The target was the purine-binding chemotaxis protein CheW from a bacterium of the phylum Chloroflexota; the chain used here may be a single domain of it.

Target sequence: MSMQGEEFTEAELLALELEKRNSERAGENSPEPDVTLLTFYLGDEWFGILLEQIKVVARMLEVTQVPGASNYILGVVNYRSAIYPLIDLHKMFELIPSLPTRASRIVIINHEHHPFGILVDSTTEVKHVRQSELNKQVDSSSGISNYINAEISLDSKMLGVLNIEAILRMIAGADQS

Starting binder, a minibinder of 72 residues: MRRRRYRYELVEEAADGRVARRRITLAEFLEVLADANRLAAAGTSPDVKRLSVFAIDDGGRAIPLADVEVPQ

Predicted starting complex, target first:
């Protein structure tokens, strides 16, 4: 691991995924996964984002606060001359608040109309799942379930796949007071 | 009033030096950021030179939030 200080584009994330698969190539008998997730934690909760939805994973950037915005809008960050709102998912999901650390990362979402960044406690691993796991519906109407579109069992743990559109609706609703 | 009230303003500088200002909502601010990012990525714009966004407090103080120059 010699990528200290590095930021990851979508292409770099794919390259990391290929390197991981090469190191695991021996003995693999499973069907090839259909989709790829970048996983991360918020406290003890485990989440994933489709790799195709990610523009880049960056280290903490300087945040310019946006006065008057909802508390889960930390502010805006500048990444290579592009400016993104930065969202604190601990606050949006009503989890235990957490301060950024050196392990914290900013995941910039590649959305057609409203790209944004999310602050995560750390990025952990790239995981591969079958497309059918993403087609399962979450039939819960409370808490974190409002922000996920699938729950997947991996490594004896439950992973929630983020619903980017639900997050965007919450951001837009913050200004409709 | 217990809550702070802020309004947001977009300042658009045209390539010919004209400056236009308009009030925007927070949701519109997110759209402006996306538009500015696309303009900067496209390389040039004959109509737009610079986009700036400010938060304006009750006393009229302007707090800069974003400033994007579009390559000419």
């Amino acid at each position: 691991m010699s990528m200290q200080g590095e930021e990851f584009t979508e292409a770099e994330l794919l390259a990391l995924e290929l390197e991981k698969r090469n190191s695991e190539r021996a003995g693999e008998n499973s069907p090839e996964p259909d989709v790829t997730l970048l996983t991360f934690y918020l406290g003890d909760e485990w989440f994933g984002i489709l790799l195709e939805q990610i523009k880049v994973v960056a280290r903490m950037l300087e945040v310019t606060q946006v006065p008057g915005a909802s508390n889960y809008i930390l502010g805006v960050v500048n990444y290579r001359s592009a400016i993104y709102p930065l969202i604190d998912l601990h606050k949006m999901f009503e989890l235990i608040p957490s301060l950024p650390t050196r392990a914290s990362r900013i995941v910039i979402i590649n959305h057609e109309h409203h790209p944004f960044g999310i602050l995560v406690d750390s990025t952990t691993e790239v995981k591969h799942v079958r497309q059918s796991e993403l087609n399962k519906q979450v039939d819960s109407s409370s808490g974190i379930s409002n922000y996920i579109n699938a729950e997947i069992s991996l490594d004896s743990k439950m992973l929630g796949v983020l619903n980017i559109e639900a997050i965007l609706r919450m951001i837009a609703g913050a200004d409709q007071s | 009033m217990r809550r702070r009230r802020y309004r947001y303003e977009l300042v658009e500088e045209a390539a010919d030096g004209r400056v236009a200002r308009r009030r925007i909502t927070l949701a519109e601010f997110l759209e402006v950021l996306a538009d500015a990012n696309r303009l900067a990525a496209a390389g040039t714009s004959p109509d737009v030179k610079r986009l700036s966004v400010f938060a304006i407090d009750d006393g009229g103080r302007a707090i800069p939030l974003a400033d994007v120059e579009v390559p000419q």

The structures described here were computed, and every effect on binding reported below is likewise a calculated estimate of the interface, not a laboratory measurement.

The first step combined two changes to the starting design: arginine 38 to lysine, in helix 1 of the binder, and aspartate 67 to isoleucine, in strand 4. Arg38 had hydrogen-bonded through its side chain to the backbone of target Glu112, whereas Asp67 only grazed target Ile83. With both changes applied, binding to the target was predicted to be reduced, and the starting design remained the incumbent. Lys38 kept the positive charge but lost the hydrogen bond, coming only marginally near Glu112, while Ile67 touched Ile83 no more than the aspartate had. The lost hydrogen bond is a likely contributor, although the two changes were not separated.

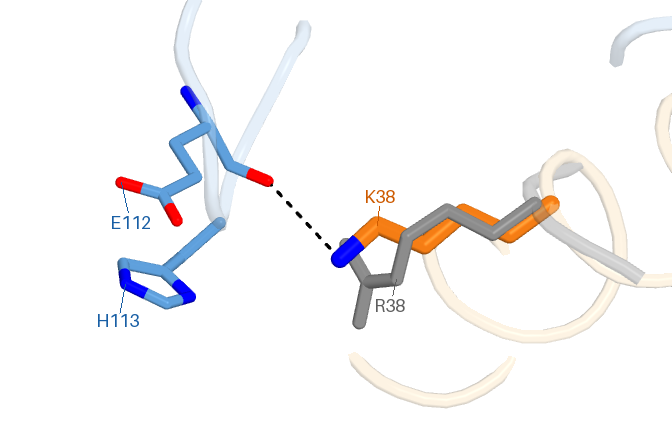
Close-up of arginine 38 to lysine beside target residues Glu112 and His113, with the old side chain in gray, the new one in orange and the target's residues in blue. These views use one predicted model apiece and draw its polar contacts as dashes; only those that persist from model to model count as bonds in the text.

The next step changed two neighbors in helix 1, leucine 30 to alanine and glutamate 31 to leucine. Leu30 had rested against target Pro85 and Ile171, and Glu31 against target His114. Against the target, the double variant was predicted to perform far worse than the incumbent, which was retained. The model could not place the altered binder reliably, so no new contacts can be described. Shortening Leu30 probably removed nonpolar surface that had covered Pro85 and Ile171, but the share owed to each change is unknown.

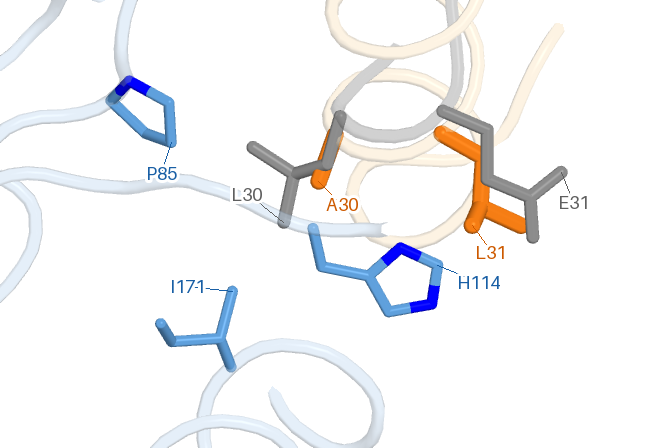
Close-up of leucine 30 to alanine and glutamate 31 to leucine, with target residues Pro85, His114 and Ile171.

Two further helix 1 positions were then altered: leucine 26 to phenylalanine and alanine 40 to glutamine. Leu26 had lain against target Ala69 and Asp175, with its backbone hydrogen-bonded to Asp175; Ala40 had no steady partner on the target. The computed verdict on this variant was stabilizing for binding, and both changes were carried forward in a new incumbent. Phe26 now reached target Val66, Ala69 and Ile73, Gln40 met target Ser81, and Glu31 lost its contact with His114. The larger aromatic ring probably suited this nonpolar patch, although the pair was not separated at this point.

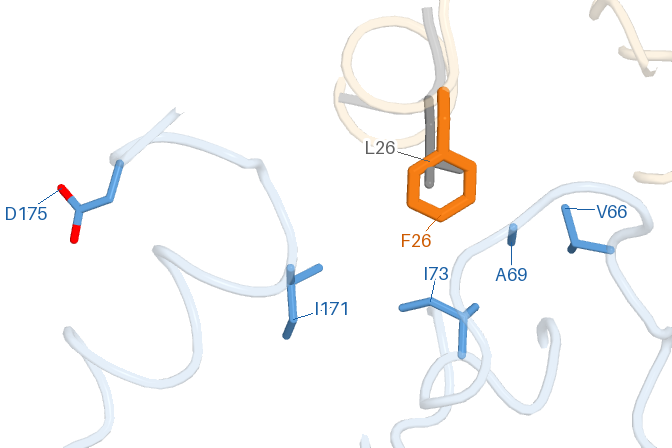
Close-up of leucine 26 to phenylalanine, with target residues Val66, Ala69, Ile73, Ile171 and Asp175.

The following step replaced two leucines with methionine: leucine 33 to methionine in helix 1 and leucine 65 to methionine in strand 4. Leu33 had covered target Ile83, and Leu65 had covered target Val66. With the two methionines, binding was predicted to weaken, and the incumbent stood. Both new side chains touched the same target residues as before, and Gln40 even gained a hydrogen bond to the backbone of Ser81. The contacts therefore do not explain the loss.

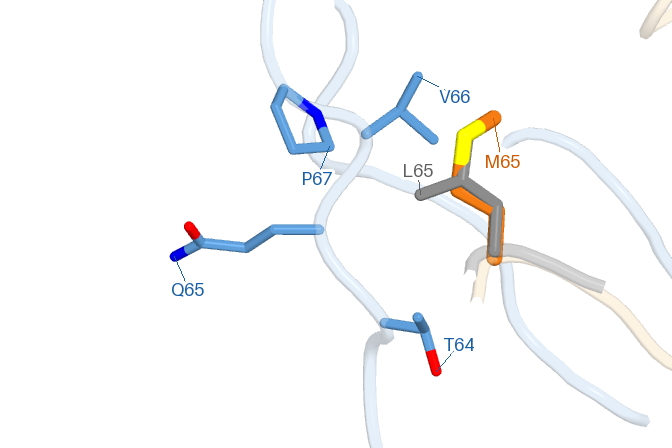
Close-up of leucine 65 to methionine, with target residues Thr64, Gln65, Val66 and Pro67.

Next came valine 48 to arginine, in strand 3, and valine 68 to glutamine, in strand 4. Val48 had no steady contact with the target, while Val68 lay against target Ile83. With these changes applied, binding to the target was predicted to be enhanced, and both entered the new incumbent. Arg48 still met nothing on the target. Gln68 kept the contact with Ile83 and added a side-chain hydrogen bond to the backbone of Ser81, to which Gln40 also became hydrogen-bonded. The polar group of Gln68 is a plausible source of the gain, though a contribution from Arg48 cannot be excluded.

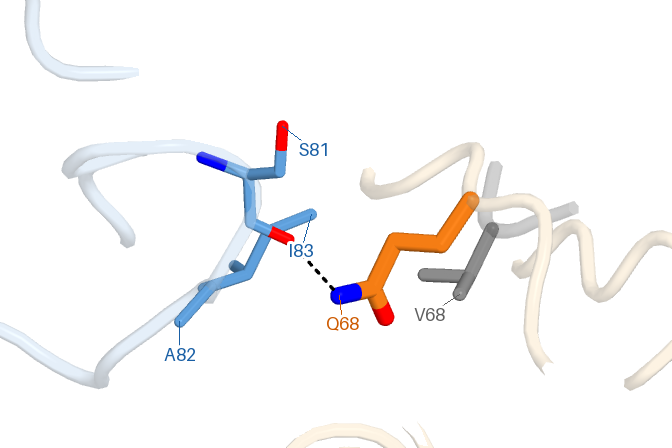
Close-up of valine 68 to glutamine, with target residues Ser81, Ala82 and Ile83.

The changes in the next step were alanine 34 to leucine, in helix 1, and proline 64 to phenylalanine, in strand 4. Ala34 had only brushed target His113 and Pro115, and Pro64 had made a similarly slight contact with target Thr64. Against the target, this variant was predicted to perform far worse than the incumbent, which was kept. Leu34 gained fuller contact with His114 and Pro115, whereas Phe64 held no steady contact at all. The contacts leave the size of the loss unexplained.

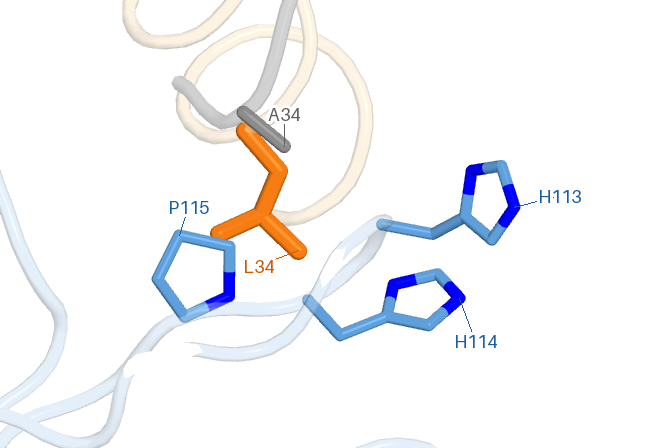
Close-up of alanine 34 to leucine, with target residues His113, His114 and Pro115.

Alanine 27 to arginine, in helix 1, was then paired with aspartate 67 to serine, in strand 4. Ala27 had no steady target contact, and Asp67 only skimmed Ile83. The verdict computed for the pair was neutral for binding, so the incumbent did not change. Arg27 came marginally close to target Ala172 and Asp175, and Ser67 touched Ile83 as lightly as its predecessor. Such slight contacts probably contributed little in either form.

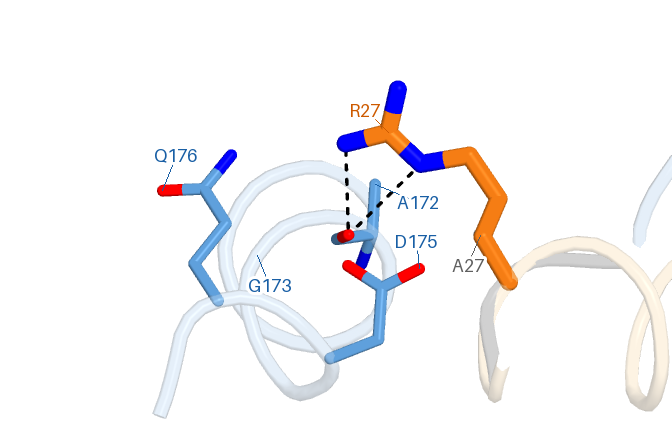
Close-up of alanine 27 to arginine, with target residues Ala172, Gly173, Asp175 and Gln176.

The next step altered arginine 4 to proline, in a loop near the start of the chain, and alanine 14 to glycine, in strand 1. Neither original residue had a steady contact with the target. With both changes, binding was predicted to hold steady, at about the level of the incumbent, which was retained. Neither replacement acquired a contact, which is consistent with the absence of a clear effect.

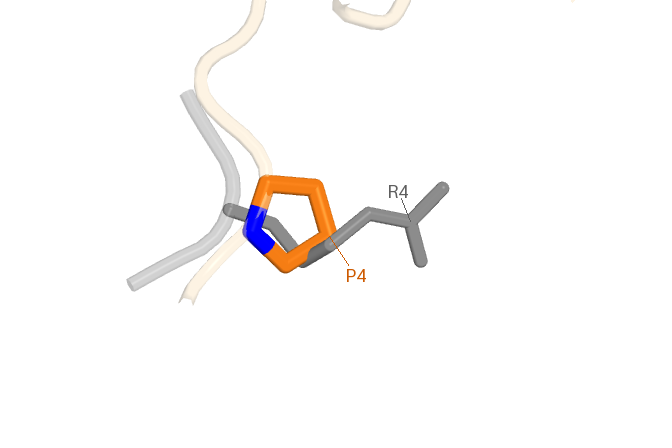
Close-up of arginine 4 to proline, where no target residue is close enough to be drawn.

Two acidic residues were then placed in helix 1: leucine 30 to glutamate and alanine 34 to glutamate. In the incumbent, Leu30 lay against Pro85, and Ala34 made only slight contact with His113 and Pro115. With both glutamates applied, binding was predicted to be greatly reduced, and the incumbent stayed in place. No dependable placement of this variant on the target was obtained, so its contacts are unknown. A charged side chain at position 30 was probably a poor match for nonpolar Pro85, but this step alone did not separate the two glutamates.

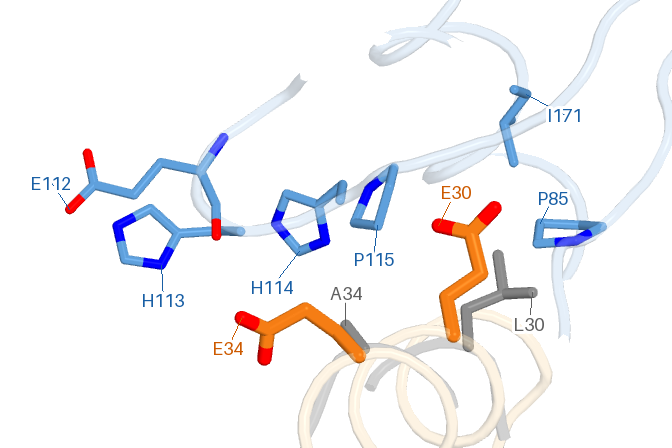
Close-up of leucine 30 to glutamate and alanine 34 to glutamate, with target residues Pro85, Glu112, His113, His114, Pro115 and Ile171.

Arginine 4 to proline and alanine 27 to arginine, each already seen with another partner, were next combined. Neither original residue had a steady contact with the target. Against the target, the combination was predicted to perform on par with the incumbent, which was not replaced. Pro4 remained clear of the target, and Arg27 again came only slightly near Ala172 and Asp175. The added positive charge at position 27 apparently found no strong partner.

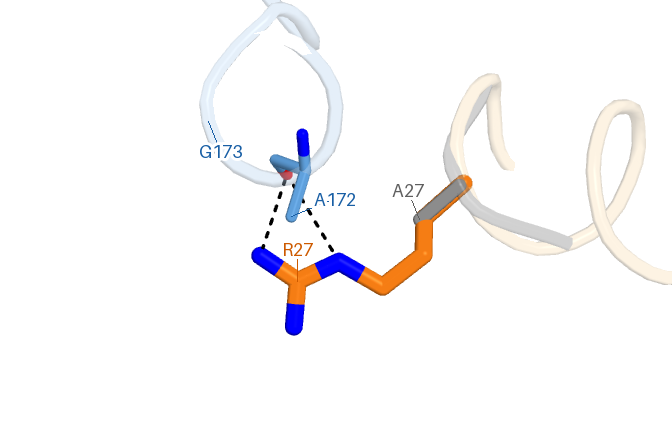
Close-up of alanine 27 to arginine, with target residues Ala172 and Gly173.

A further step changed glutamine 40 to alanine, in helix 1, and aspartate 58 to arginine, in a loop. Gln40 had touched Ser81 and hydrogen-bonded to its backbone; Asp58 had no steady target contact. The predicted verdict was neutral for binding, and the incumbent was retained with Gln40 in place. Ala40 lost the contact with Ser81, and Arg58 made none. The hydrogen bond from Gln40 therefore seems to have added little, unless Arg58 offset its loss.

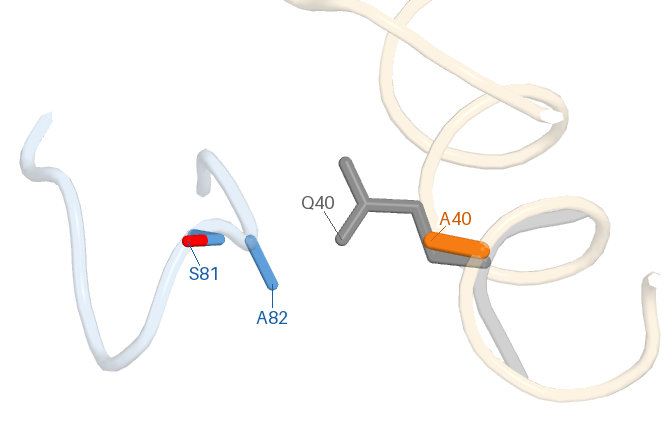
Close-up of glutamine 40 to alanine, with target residues Ser81 and Ala82.

Phenylalanine 29 to isoleucine and leucine 30 to phenylalanine, adjacent in helix 1, formed the next step. Phe29 had covered target Val66 and Val76, and Leu30 had covered Pro85. With these changes, binding was predicted to weaken, and the incumbent was kept. Phe30 touched both Pro85 and Ile171, but Ile29 only grazed Val66. Elsewhere, the binder's Ile63 gained contact with Pro67, while Tyr8 lost Val66 and Phe26 lost Ile73. The smaller, non-aromatic Ile29 probably covered the valines less well, although the effect of Phe30 was not isolated.

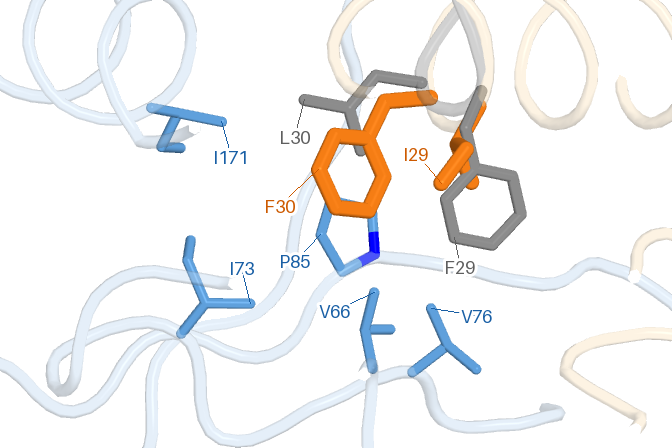
Close-up of phenylalanine 29 to isoleucine and leucine 30 to phenylalanine, with target residues Val66, Ile73, Val76, Pro85 and Ile171.

Alanine 55 to leucine, in strand 3, was next joined to leucine 65 to methionine, in strand 4. Ala55 had rested on Pro67, and Leu65 on Val66. With both applied, binding to the target was predicted to be greatly reduced, and the incumbent was unchanged. The placement of the variant was too uncertain for its contacts to be read. The bulkier Leu55 may have been too large for the space beside Pro67, but Met65 could also have contributed.

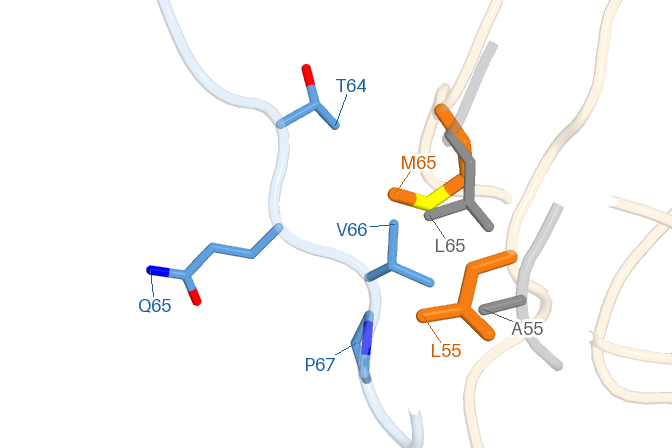
Close-up of alanine 55 to leucine and leucine 65 to methionine, with target residues Thr64, Gln65, Val66 and Pro67.

The following step changed leucine 33 to phenylalanine, in helix 1, and alanine 66 to threonine, in strand 4. Leu33 had lain against Ile83, which Ala66 touched only lightly. Against the target, this variant was predicted to perform far worse than the incumbent, which remained. Phe33 nevertheless reached both Val76 and Ile83, and Thr66 made a fuller contact with Ile83. Contact alone does not account for the result; the added bulk around Ile83 may have been poorly accommodated.

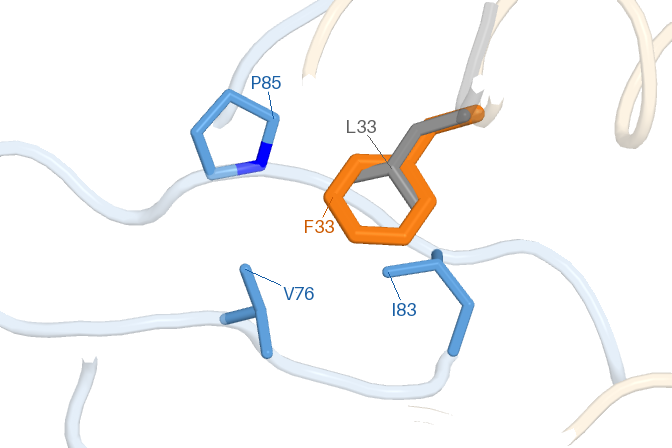
Close-up of leucine 33 to phenylalanine, with target residues Val76, Ile83 and Pro85.

Alanine 34 to glutamate was then tested with glutamine 40 to threonine, both in helix 1. Ala34 had only slight contact with His113 and Pro115, while Gln40 touched Ser81 and was hydrogen-bonded to its backbone. The verdict, again a prediction, was neutral for binding, and neither change was carried forward. Glu34 formed a hydrogen bond with His114, but Thr40 lost steady contact with the target. A gain at one position may have offset a loss at the other, or both may have been small. Because Glu34 was tolerated here, the earlier large loss with two glutamates is more plausibly attributed to Glu30.

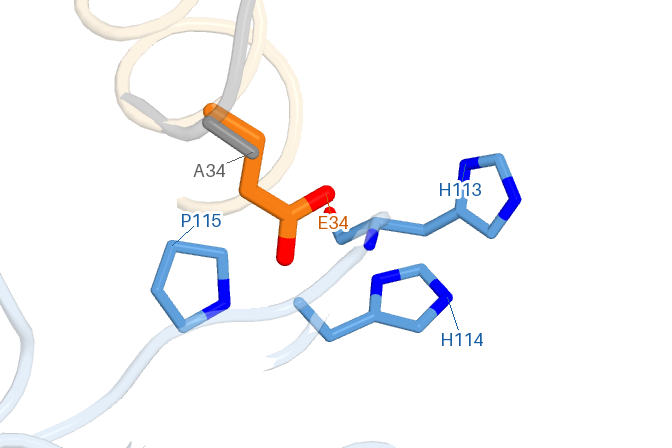
Close-up of alanine 34 to glutamate, with target residues His113, His114 and Pro115.

Another step changed tyrosine 6 to lysine, in a loop, and leucine 65 to aspartate, in strand 4. Tyr6 had lain against target Pro67 and Gly68, and Leu65 against Val66. With these changes, binding was predicted to weaken greatly, and the incumbent was retained. The binder shifted on the target. Lys6 hydrogen-bonded to the backbone of Gly68, but Asp65 made only slight contact with Pro67. Tyr8 gained Ala69 but lost its hydrogen bond to the backbone of Pro67, Phe26 lost Val66 and Ala69, and Glu31 regained His114, now with a hydrogen bond. A charged aspartate was probably unsuited to the nonpolar surface at Val66, though the share of Lys6 is unresolved.

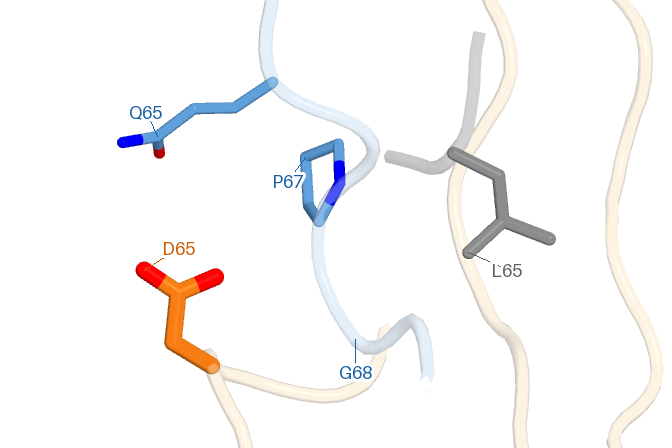
Close-up of leucine 65 to aspartate, with the old binder laid onto the new pose and target residues Gln65, Pro67 and Gly68.

The overall best was thus the incumbent formed by leucine 26 to phenylalanine, alanine 40 to glutamine, valine 48 to arginine and valine 68 to glutamine. It was predicted to bind far better than the starting design, with a confidently modelled interface.

Sequence of the best design: MRRRRYRYELVEEAADGRVARRRITFAEFLEVLADANRLQAAGTSPDRKRLSVFAIDDGGRAIPLADQEVPQ

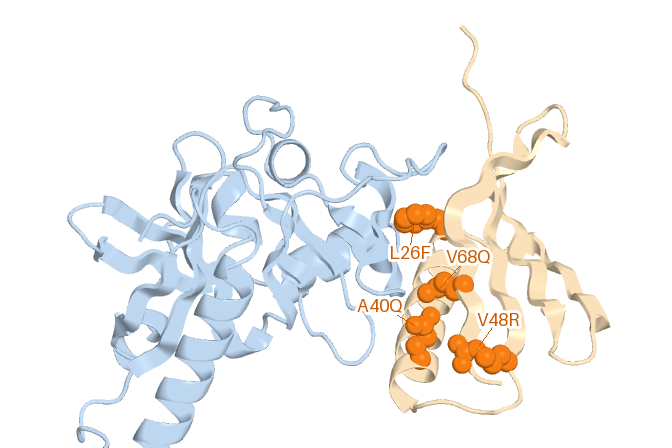
The whole complex, with the target in pale blue, the binder in pale orange and the side chains that differ from the starting design shown as orange spheres.

Taken together, the predictions favored a binder that covers the target's nonpolar surface with well-fitted side chains and adds polar groups where the target's backbone can be reached. Around target Val66, Ala69 and Ile73, they favored an aromatic residue at position 26, with Phe29 extending the cover to Val76 and Leu65 lying on Val66. Both methionine and aspartate at position 65 appeared only in weaker variants, always with a second change. Leucine was the best residue tried at positions 30 and 33, facing Pro85 and Ile83 respectively; alanine, glutamate and phenylalanine at 30, and methionine and phenylalanine at 33, all accompanied predicted losses. The case against glutamate at 30 is the firmest, since glutamate at 34 was tolerated in another pairing. Near Pro67, the small Ala55 is the safer choice.

At Ser81, a side chain able to hydrogen-bond to the backbone seems useful at position 68, where glutamine also kept its contact with Ile83. Gln40 appears optional, since alanine and threonine there came with no clear change. Arg38 is worth keeping for its hydrogen bond in the starting design, with the reservation that its replacement was never tested alone. Positions 4, 14, 27 and 58 tolerated the changes tried and offer little predicted leverage. The main things to avoid are charge against the nonpolar patch, loss of nonpolar cover, and the assumption that a larger side chain or an additional contact must improve binding.